Side-chain replacements in a nanobody designed against a GNAT family acetyltransferase

The target was a GNAT family acetyltransferase from Geomicrobium sp. JCM 19055, possibly a single domain of it, with this sequence: MDANDQLIGFIYGYTSKPGQADHEQFKTTLNKDLYDQWLHHCFVITGIVIHPTIRRKKIVRYLIEHITNVVRHKTAILTLELSNKKDRNLYKQLGWDLICDHHYPSSIIKPFVIMGKQLQSTPQLTSQA

The starting nanobody, numbered sequentially like the target and not by an antibody scheme, was: QVQLQESGGGLVQPGGSLRLSCAASGRALSLYNASWFRQAPGKEREFVAVAAARGGRTFYADSVQGRFTVSRDDAKNTVYLQMNSLKPEDTAVYYCAIEPPLLYDDDDRYWGQGTQVTVSA

In silico complex, binder last:
């Protein structure tokens, strides 16, 4: 939620843990160094739902920045289609790094990118917004 | 290559019900947010409902909350809109749309051709 409009959208995700189907797919895609760097204490952002009559780019930025500031994970990752160069660049402008460009989620024949962000280490005090 | 086909529209009396279907091809619906929009004559297209990819969350416009229910059957690659307690102001062409769940810009949203719903006495 933002301060301007009630219930204009939400963002959702989960803690990545060994044994989850998606975690094992990430482990298969990434080499050992990247897996160790990104998937040990990782929050996976799964999706965003936004009311379409509202300025989407500003809402996406707000929701992404909000969740990365409140979760306590060391890293966050998300995936999107490799072919979507515009959105990849927009996430890059938000500080997300390209980790991999050859991820193939279950039942999908088109490649996805995995993008990640190293989250601020917060010593159990507060996340700065 | 992405095709969305709506069906189930028609003429109905006030207080009646209709169920719309949207069959997707060319993409696995399970990876997309699936949504319904509508456009009445002379008005802008407006959001009605969305069934989020993964997680099962739904979201509705205030004007339809409590009367409409969106659902999805990913095995059939189909999304549905159950419309109850229909009112004349619900008269519109209803469009199905899908988009990637982390869509930043609107460019990758795909639209169906629409199905007419008419609510009149």
């Amino acid at each position: 939620m933002d301060a301007n409009d009630q219930l204009i959208g939400f963002i959702y995700g989960y803690t990545s843990k060994p044994g989850q189907a998606d975690h094992e797919q990430f482990k298969t895609t990434l080499n050992k160094d990247l897996y160790d760097q990104w998937l040990h204490h990782c929050f996976v952002i799964t999706g965003i739902v936004i009311h379409p009559t509202i300025r989407r780019k500003k809402i996406v930025r707000y929701l992404i920045e909000h969740i990365t500031n409140v979760v306590r994970h060391k890293t966050a990752i998300l995936t999107l289609e490799l072919s979507n160069k515009k959105d990849r660049n927009l996430y890059k402008q938000l500080g997300w790094d390209l980790i991999c460009d050859h991820h193939y989620p279950s039942s999908i024949i088109k490649p996805f990118v995995i993008m990640g962000k190293q989250l601020q280490s917060t010593p159990q005090l507060t996340s700065q917004a | 290559q992405v095709q969305l086909q709506e069906s189930g529209g028609g003429l109905v009396q006030p207080g009646g019900s209709l169920r719309l279907s949207c069959a997707a091809s060319g993409r696995a619906l399970s990876l997309y947010n699936a949504s319904w929009f509508r456009q009445a004559p002379g008005k802008e297209r407006e959001f009605v409902a969305v069934a989020a990819a993964r997680g099962g969350r739904t979201f509705y416009a205030d004007s339809v909350q409590g009367r409409f229910t969106v659902s999805r059957d990913d095995a059939k690659n189909t999304v549905y809109l159950q419309m109850n307690s229909l009112k004349p102001e619900d008269t519109a062409v209803y469009y199905c749309a899908i988009e990637p769940p982390l869509l930043y810009d609107d460019d990758d949203r795909y639209w169906g051709q629409g199905t007419q719903v008419t609510v009149s006495a």

All structures and effects on binding described here were computed, and none was measured.

The first design carried Leu31Asp in CDR1, which was expected to make binding neither stronger nor weaker. Leucine had rested against target Ile108, whereas aspartate only grazed target Ser106 and Lys110. A salt bridge appeared between binder Asp106 and target Arg56, perhaps offsetting the lost hydrophobic contact. The starting sequence remained the working design.

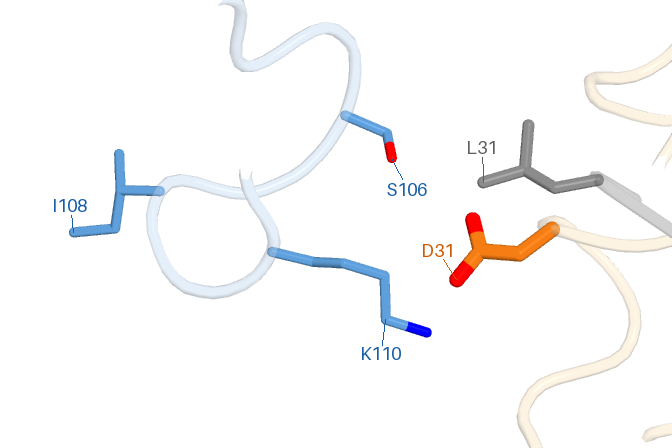
Leu31Asp with target Ser106, Ile108 and Lys110, showing the old side chain in gray, the new one in orange and target residues in blue. Dashes in these pictures mark polar contacts in a single prediction; a bond that most other predictions lack is treated as absent in the text.

When Ala53Asp in CDR2 and Asp105Trp in CDR3 were introduced together, the prediction was impaired binding. Ala53 had lain at the edge of target Tyr12, while Asp105 had formed salt bridges with target Lys57 and Lys86. The variant could not be placed reliably on the target. Either a new charge beside an aromatic ring or a bulky indole between the lysines might have been responsible, and neither replacement was kept.

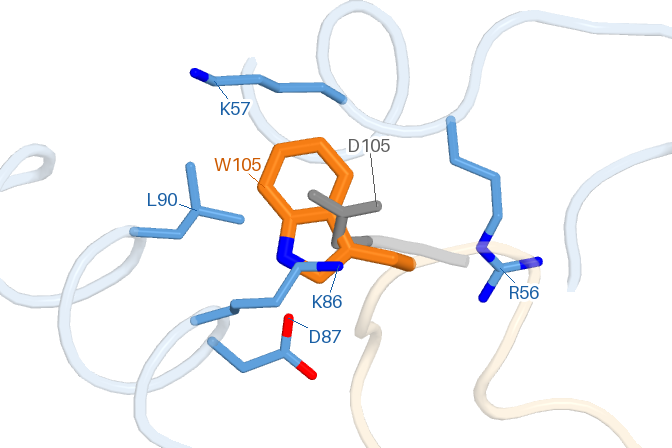
Asp105Trp with target Arg56, Lys57, Lys86, Asp87 and Leu90.

The next design made one change in CDR3, Glu99Tyr, and the computed outcome was a decline in binding. Glutamate had formed a salt bridge with target Arg56, which a neutral aromatic side chain cannot reproduce. No dependable arrangement of the complex emerged, so the contacts of tyrosine were unknown. Glu99 stayed.

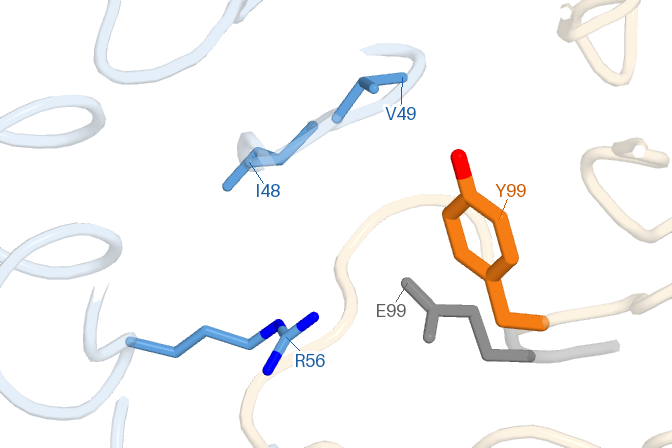
Glu99Tyr with target Ile48, Val49 and Arg56.

Glu99Asp was expected to weaken binding. Aspartate retains the charge but is shorter by one methylene group, and the position of the nanobody was again uncertain. This suggested that, in the starting sequence, reach toward target Arg56 mattered as well as charge. The working design was unchanged.

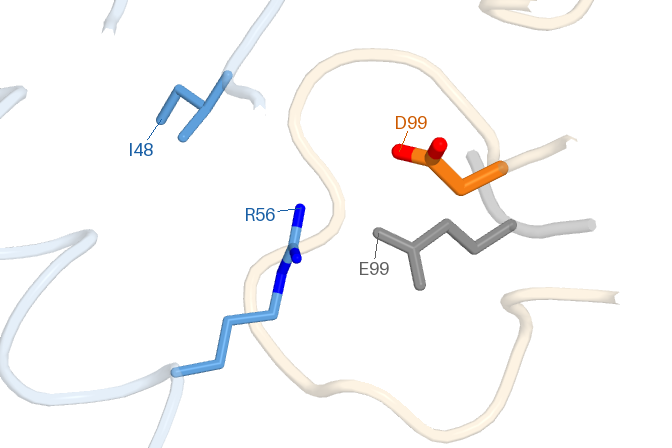
Glu99Asp with target Ile48 and Arg56.

With Leu31Ile and Asp106Glu introduced, the prediction was essentially no change in binding. Isoleucine preserved the hydrophobic contact with target Ile108, and the longer glutamate in CDR3 lay against target Arg56, which aspartate had only brushed. Both replacements conserved the original chemistry, and neither was carried forward.

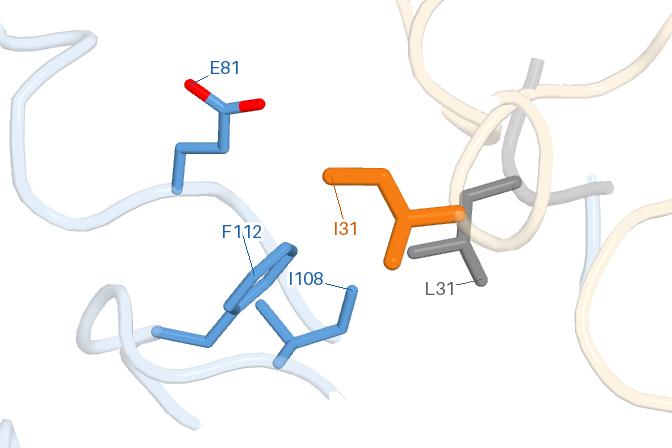
Leu31Ile with target Glu81, Ile108 and Phe112.

A further design contained Tyr104Ile in CDR3, with about the same modelled binding as a result. Tyrosine had nestled among target Lys57, Val60, Asp87, Leu90, Tyr91 and Leu94. Isoleucine kept the backbone hydrogen bond to Asp87 but no longer packed against that residue or Leu94, and binder Asp105 lost its own backbone bond to Asp87. A smaller hydrophobic group apparently covered enough of this helical surface. Tyr104 was retained.

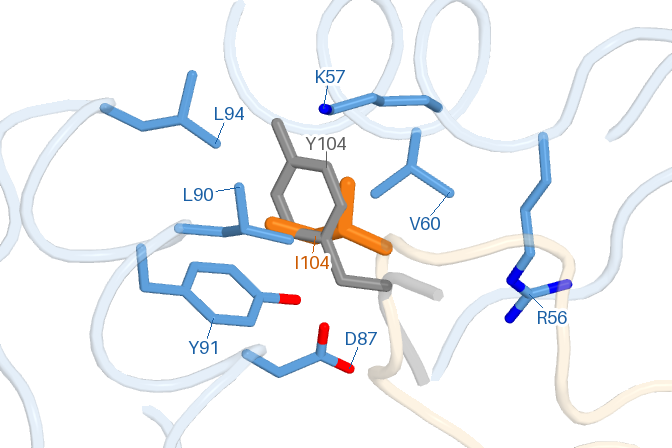
Tyr104Ile with target Lys57, Val60, Asp87, Leu90, Tyr91 and Leu94.

There was reason to expect that Asp108Ser in CDR3 would leave binding much as it was. Aspartate had sat near the like charge of target Asp87, while serine made only glancing contact with target Asn84. Binder Asp106 also gained a salt bridge to target Arg56. These seemingly favorable changes brought no predicted benefit, for reasons the contacts did not reveal, and the replacement was set aside.

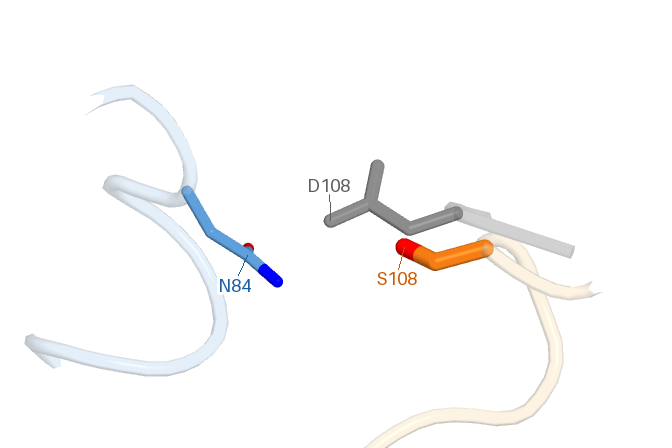
Asp108Ser with target Asn84.

On introducing Asn33His in CDR1, the prediction was a large improvement in binding. Asparagine had hydrogen-bonded to the backbone of target Ile48. Histidine kept that bond and also lay against target Tyr12 and Val49, so its ring probably helped by combining a polar group with a flat surface for packing. Nearby, binder Arg27 gained a salt bridge to target Glu81, and binder Leu31 shifted from target Ile108 to Pro105. This became the working design.

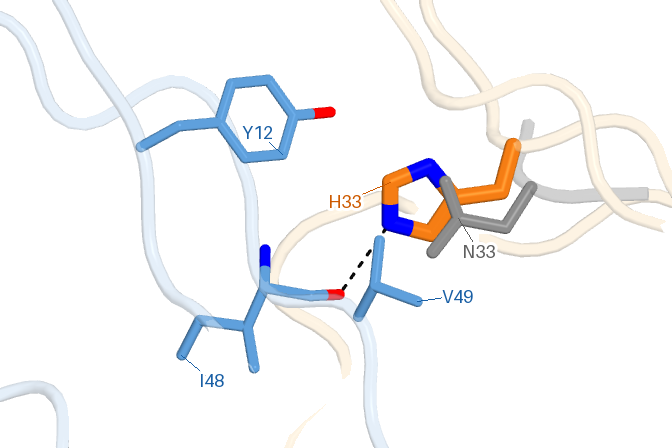
Asn33His with target Tyr12, Ile48 and Val49.

Two changes were then made, Leu31Tyr and Pro101Ser, and the computed outcome was improved binding. Leucine had contacted target Pro105 and Phe112, and the larger tyrosine spanned these and Ile108. In CDR3, serine preserved the main-chain hydrogen bond that proline had made with target Ile48 and added a bond to the backbone of target Thr46. Binder Asp107 also gained a salt bridge to target Lys86. Broader hydrophobic coverage and the extra hydrogen bond were both plausible contributors, and both replacements entered the working design.

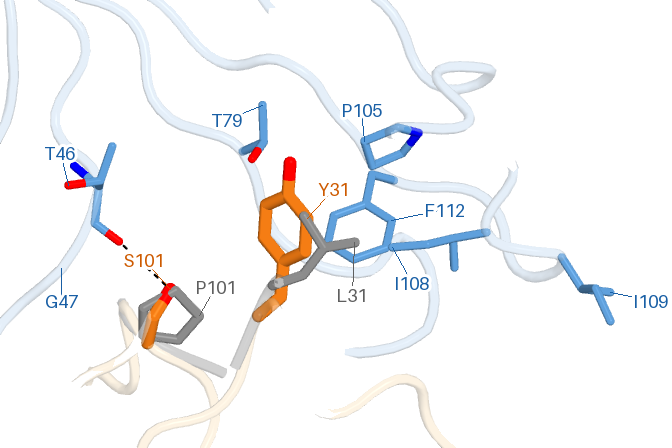
Leu31Tyr and Pro101Ser with target Thr46, Gly47, Pro105, Ile108 and Phe112.

Asp105Arg was expected neither to strengthen nor to weaken binding. Aspartate had paired with target Lys57 and Lys86. Arginine paired instead with target Asp87 and lay along Leu90 and the like-charged Lys86, which also lost its bridge to binder Asp107. Because this patch of the target bore both charges, it could apparently offer a partner to either. Asp105 was kept.

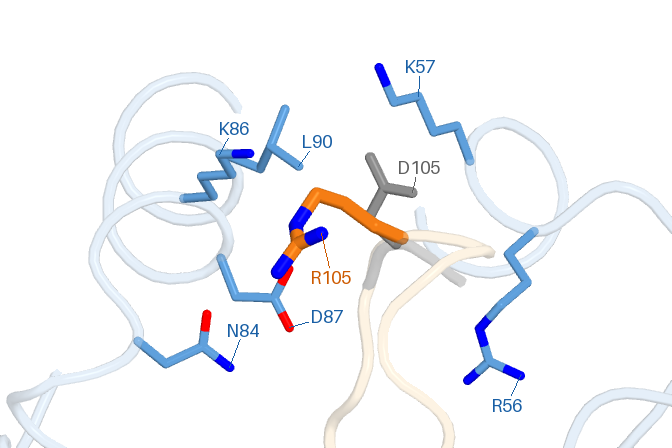
Asp105Arg with target Lys57, Lys86, Asp87 and Leu90.

With Ala28Phe in CDR1, the prediction was no appreciable change in binding. Alanine already touched target Ile108, and the much larger phenylalanine found no additional partner, so its extra surface probably went unused. The working design kept alanine.

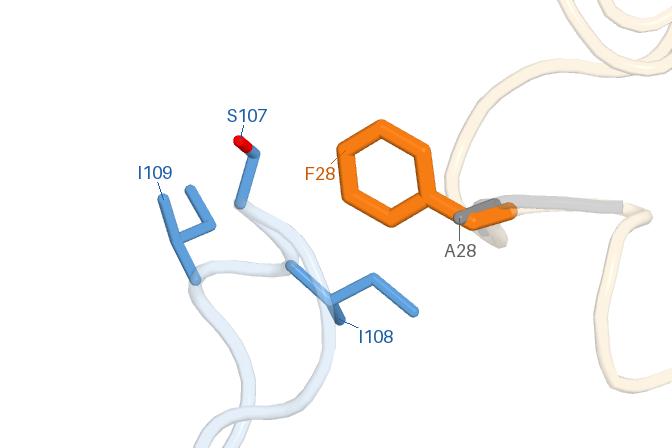
Ala28Phe with target Ser107, Ile108 and Ile109.

Another design combined Leu102Gln and Leu103Tyr in CDR3, and modelled binding declined steeply. Leu102 had fitted against target Thr46, Gly47, Ile48 and Leu78, with a backbone hydrogen bond to Tyr91. Glutamine instead bonded to the backbone of target Ile45, Thr46 and Thr79 and touched Leu80. Leu103 had contacted target Arg56 through both packing and a backbone bond. Tyrosine lost that bond and spread onto target Lys57, Val60, Asp87, Leu90 and Tyr91, while binder Tyr104 gave up the first three of these. The new contacts seemed a poor exchange for the original hydrophobic fit, although neither replacement could be blamed alone. Both were discarded.

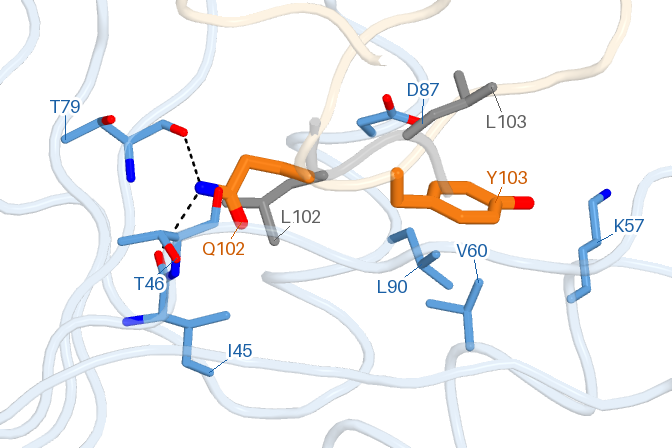
Leu102Gln and Leu103Tyr with target Ile45, Thr46, Lys57, Val60, Thr79, Asp87 and Leu90.

Glu99Asp together with Asp107Gly was expected to leave binding about the same. Neither new residue held a persistent contact, so the respective salt bridges to target Arg56 and Lys86 were lost. Binder Asp106 gained a hydrogen bond to the backbone of Arg56, and binder Asp108 lost one to target Asn84. Glu99Asp alone had been unfavorable in the starting sequence. The replacements adopted since then may have reduced reliance on its bridge, or glycine may have let the loop adjust. The pair was not adopted.

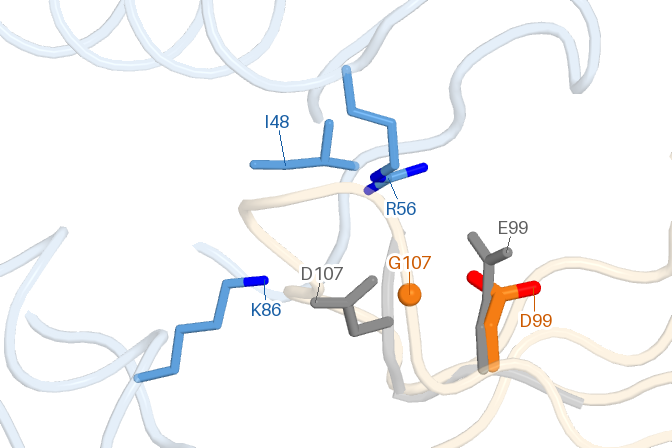
Glu99Asp and Asp107Gly with target Ile48, Arg56 and Lys86.

When Phe59Thr in CDR2 was introduced with Ser101Pro, the prediction was impaired binding. Phenylalanine had rested against target Phe10, which the small, polar threonine scarcely reached. Proline kept the main-chain bond to target Ile48 but lacked the bond to Thr46, and binder Leu102 lost contact with Thr46 too. Losses at either site could have outweighed a new salt bridge from binder Asp106 to target Arg56. The working design stood.

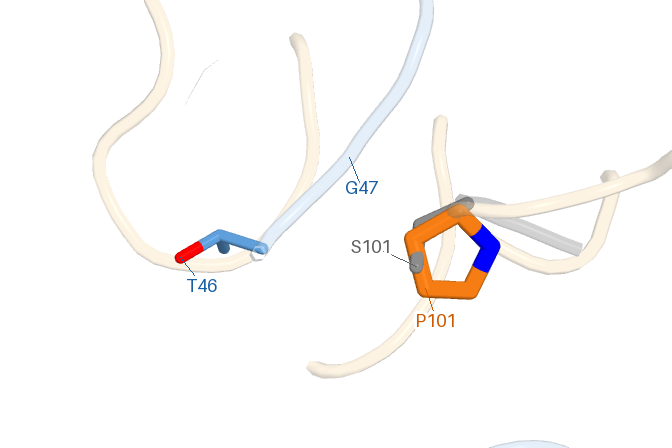
Ser101Pro with target Thr46 and Gly47.

A single change, Phe59Val, gave a computed improvement in binding. Both side chains lay against target Phe10, so the contacts did not explain the gain. Valine may have supplied hydrophobic contact with less crowding than phenylalanine, while being less polar than the similarly shaped threonine. It was incorporated into the working design.

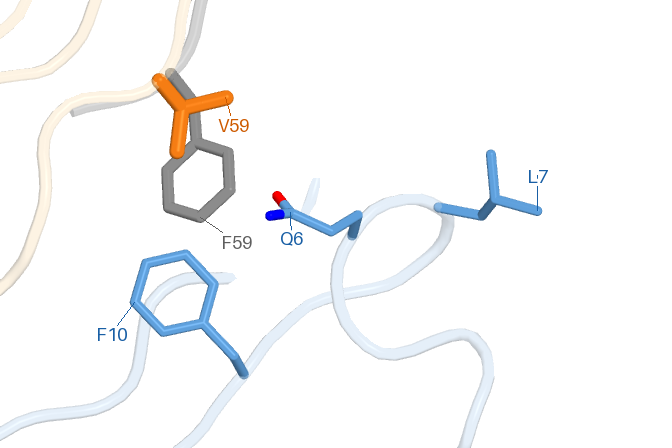
Phe59Val with target Gln6, Leu7 and Phe10.

Tyr31Leu and His33Asn, which restored the original CDR1, were expected to make binding much weaker. Leucine touched target Ile108 and Phe112, where tyrosine had touched Pro105 and Phe112. Asparagine kept the bond to the backbone of target Ile48 but lost the packing of histidine against Tyr12 and Val49. New contacts from binder Val50 to target Val49 and binder Ala52 to target Phe10 evidently did not compensate. The result agreed with the earlier effect of Asn33His alone, though position 31 may also have contributed. Neither reversion was kept.

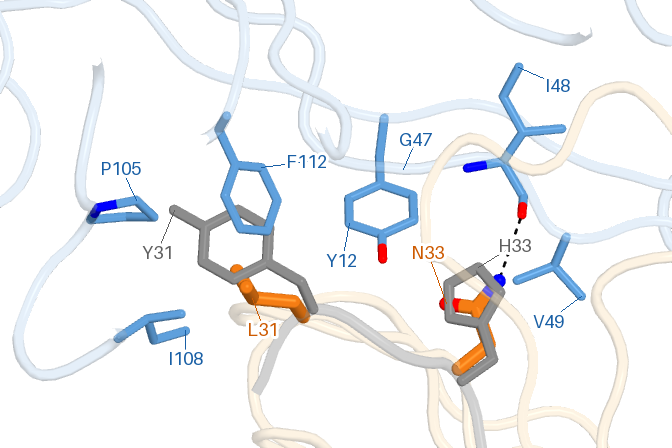
His33Asn and Tyr31Leu with target Tyr12, Ile48, Val49, Pro105, Ile108 and Phe112.

The best design overall therefore carried Leu31Tyr, Asn33His, Phe59Val and Pro101Ser. Its interface was modelled with confidence, and it was predicted to bind far better than the starting nanobody. Its sequence was: QVQLQESGGGLVQPGGSLRLSCAASGRALSYYHASWFRQAPGKEREFVAVAAARGGRTVYADSVQGRFTVSRDDAKNTVYLQMNSLKPEDTAVYYCAIEPSLLYDDDDRYWGQGTQVTVSA

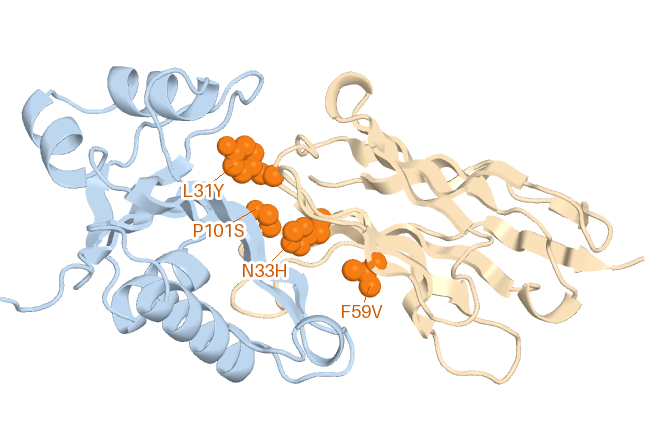
The whole final complex, with the target in pale blue, the binder in pale orange and side chains that differ from the start as orange spheres.

Taken together, the predictions favored a binder that hydrogen-bonded to the target backbone at Thr46 and Ile48 while covering the hydrophobic surface nearby. The clearest preference was for histidine at binder position 33, which bonded to Ile48 and packed against target Tyr12 and Val49. A compact hydrophobic valine suited position 59, facing target Phe10. Tyrosine at 31, against target Pro105 and Phe112, and serine at 101, bonding to Thr46, were favored as a pair. In CDR3, the favored arrangement kept leucines at 102 and 103 and a hydrophobic residue, tyrosine or isoleucine, at 104 against the target helices.

Charged positions were more forgiving in the predictions: binder position 105 accepted aspartate or arginine, and position 108 did not need its charge. Glutamate remained the safest choice at 99, opposite target Arg56, although its importance depended on the surrounding sequence, and extra bulk at 28 offered nothing. The predictions argued against tyrosine at 99, against returning to the original CDR1, and against the combinations of Gln102 with Tyr103, Asp53 with Trp105, and Thr59 with Pro101.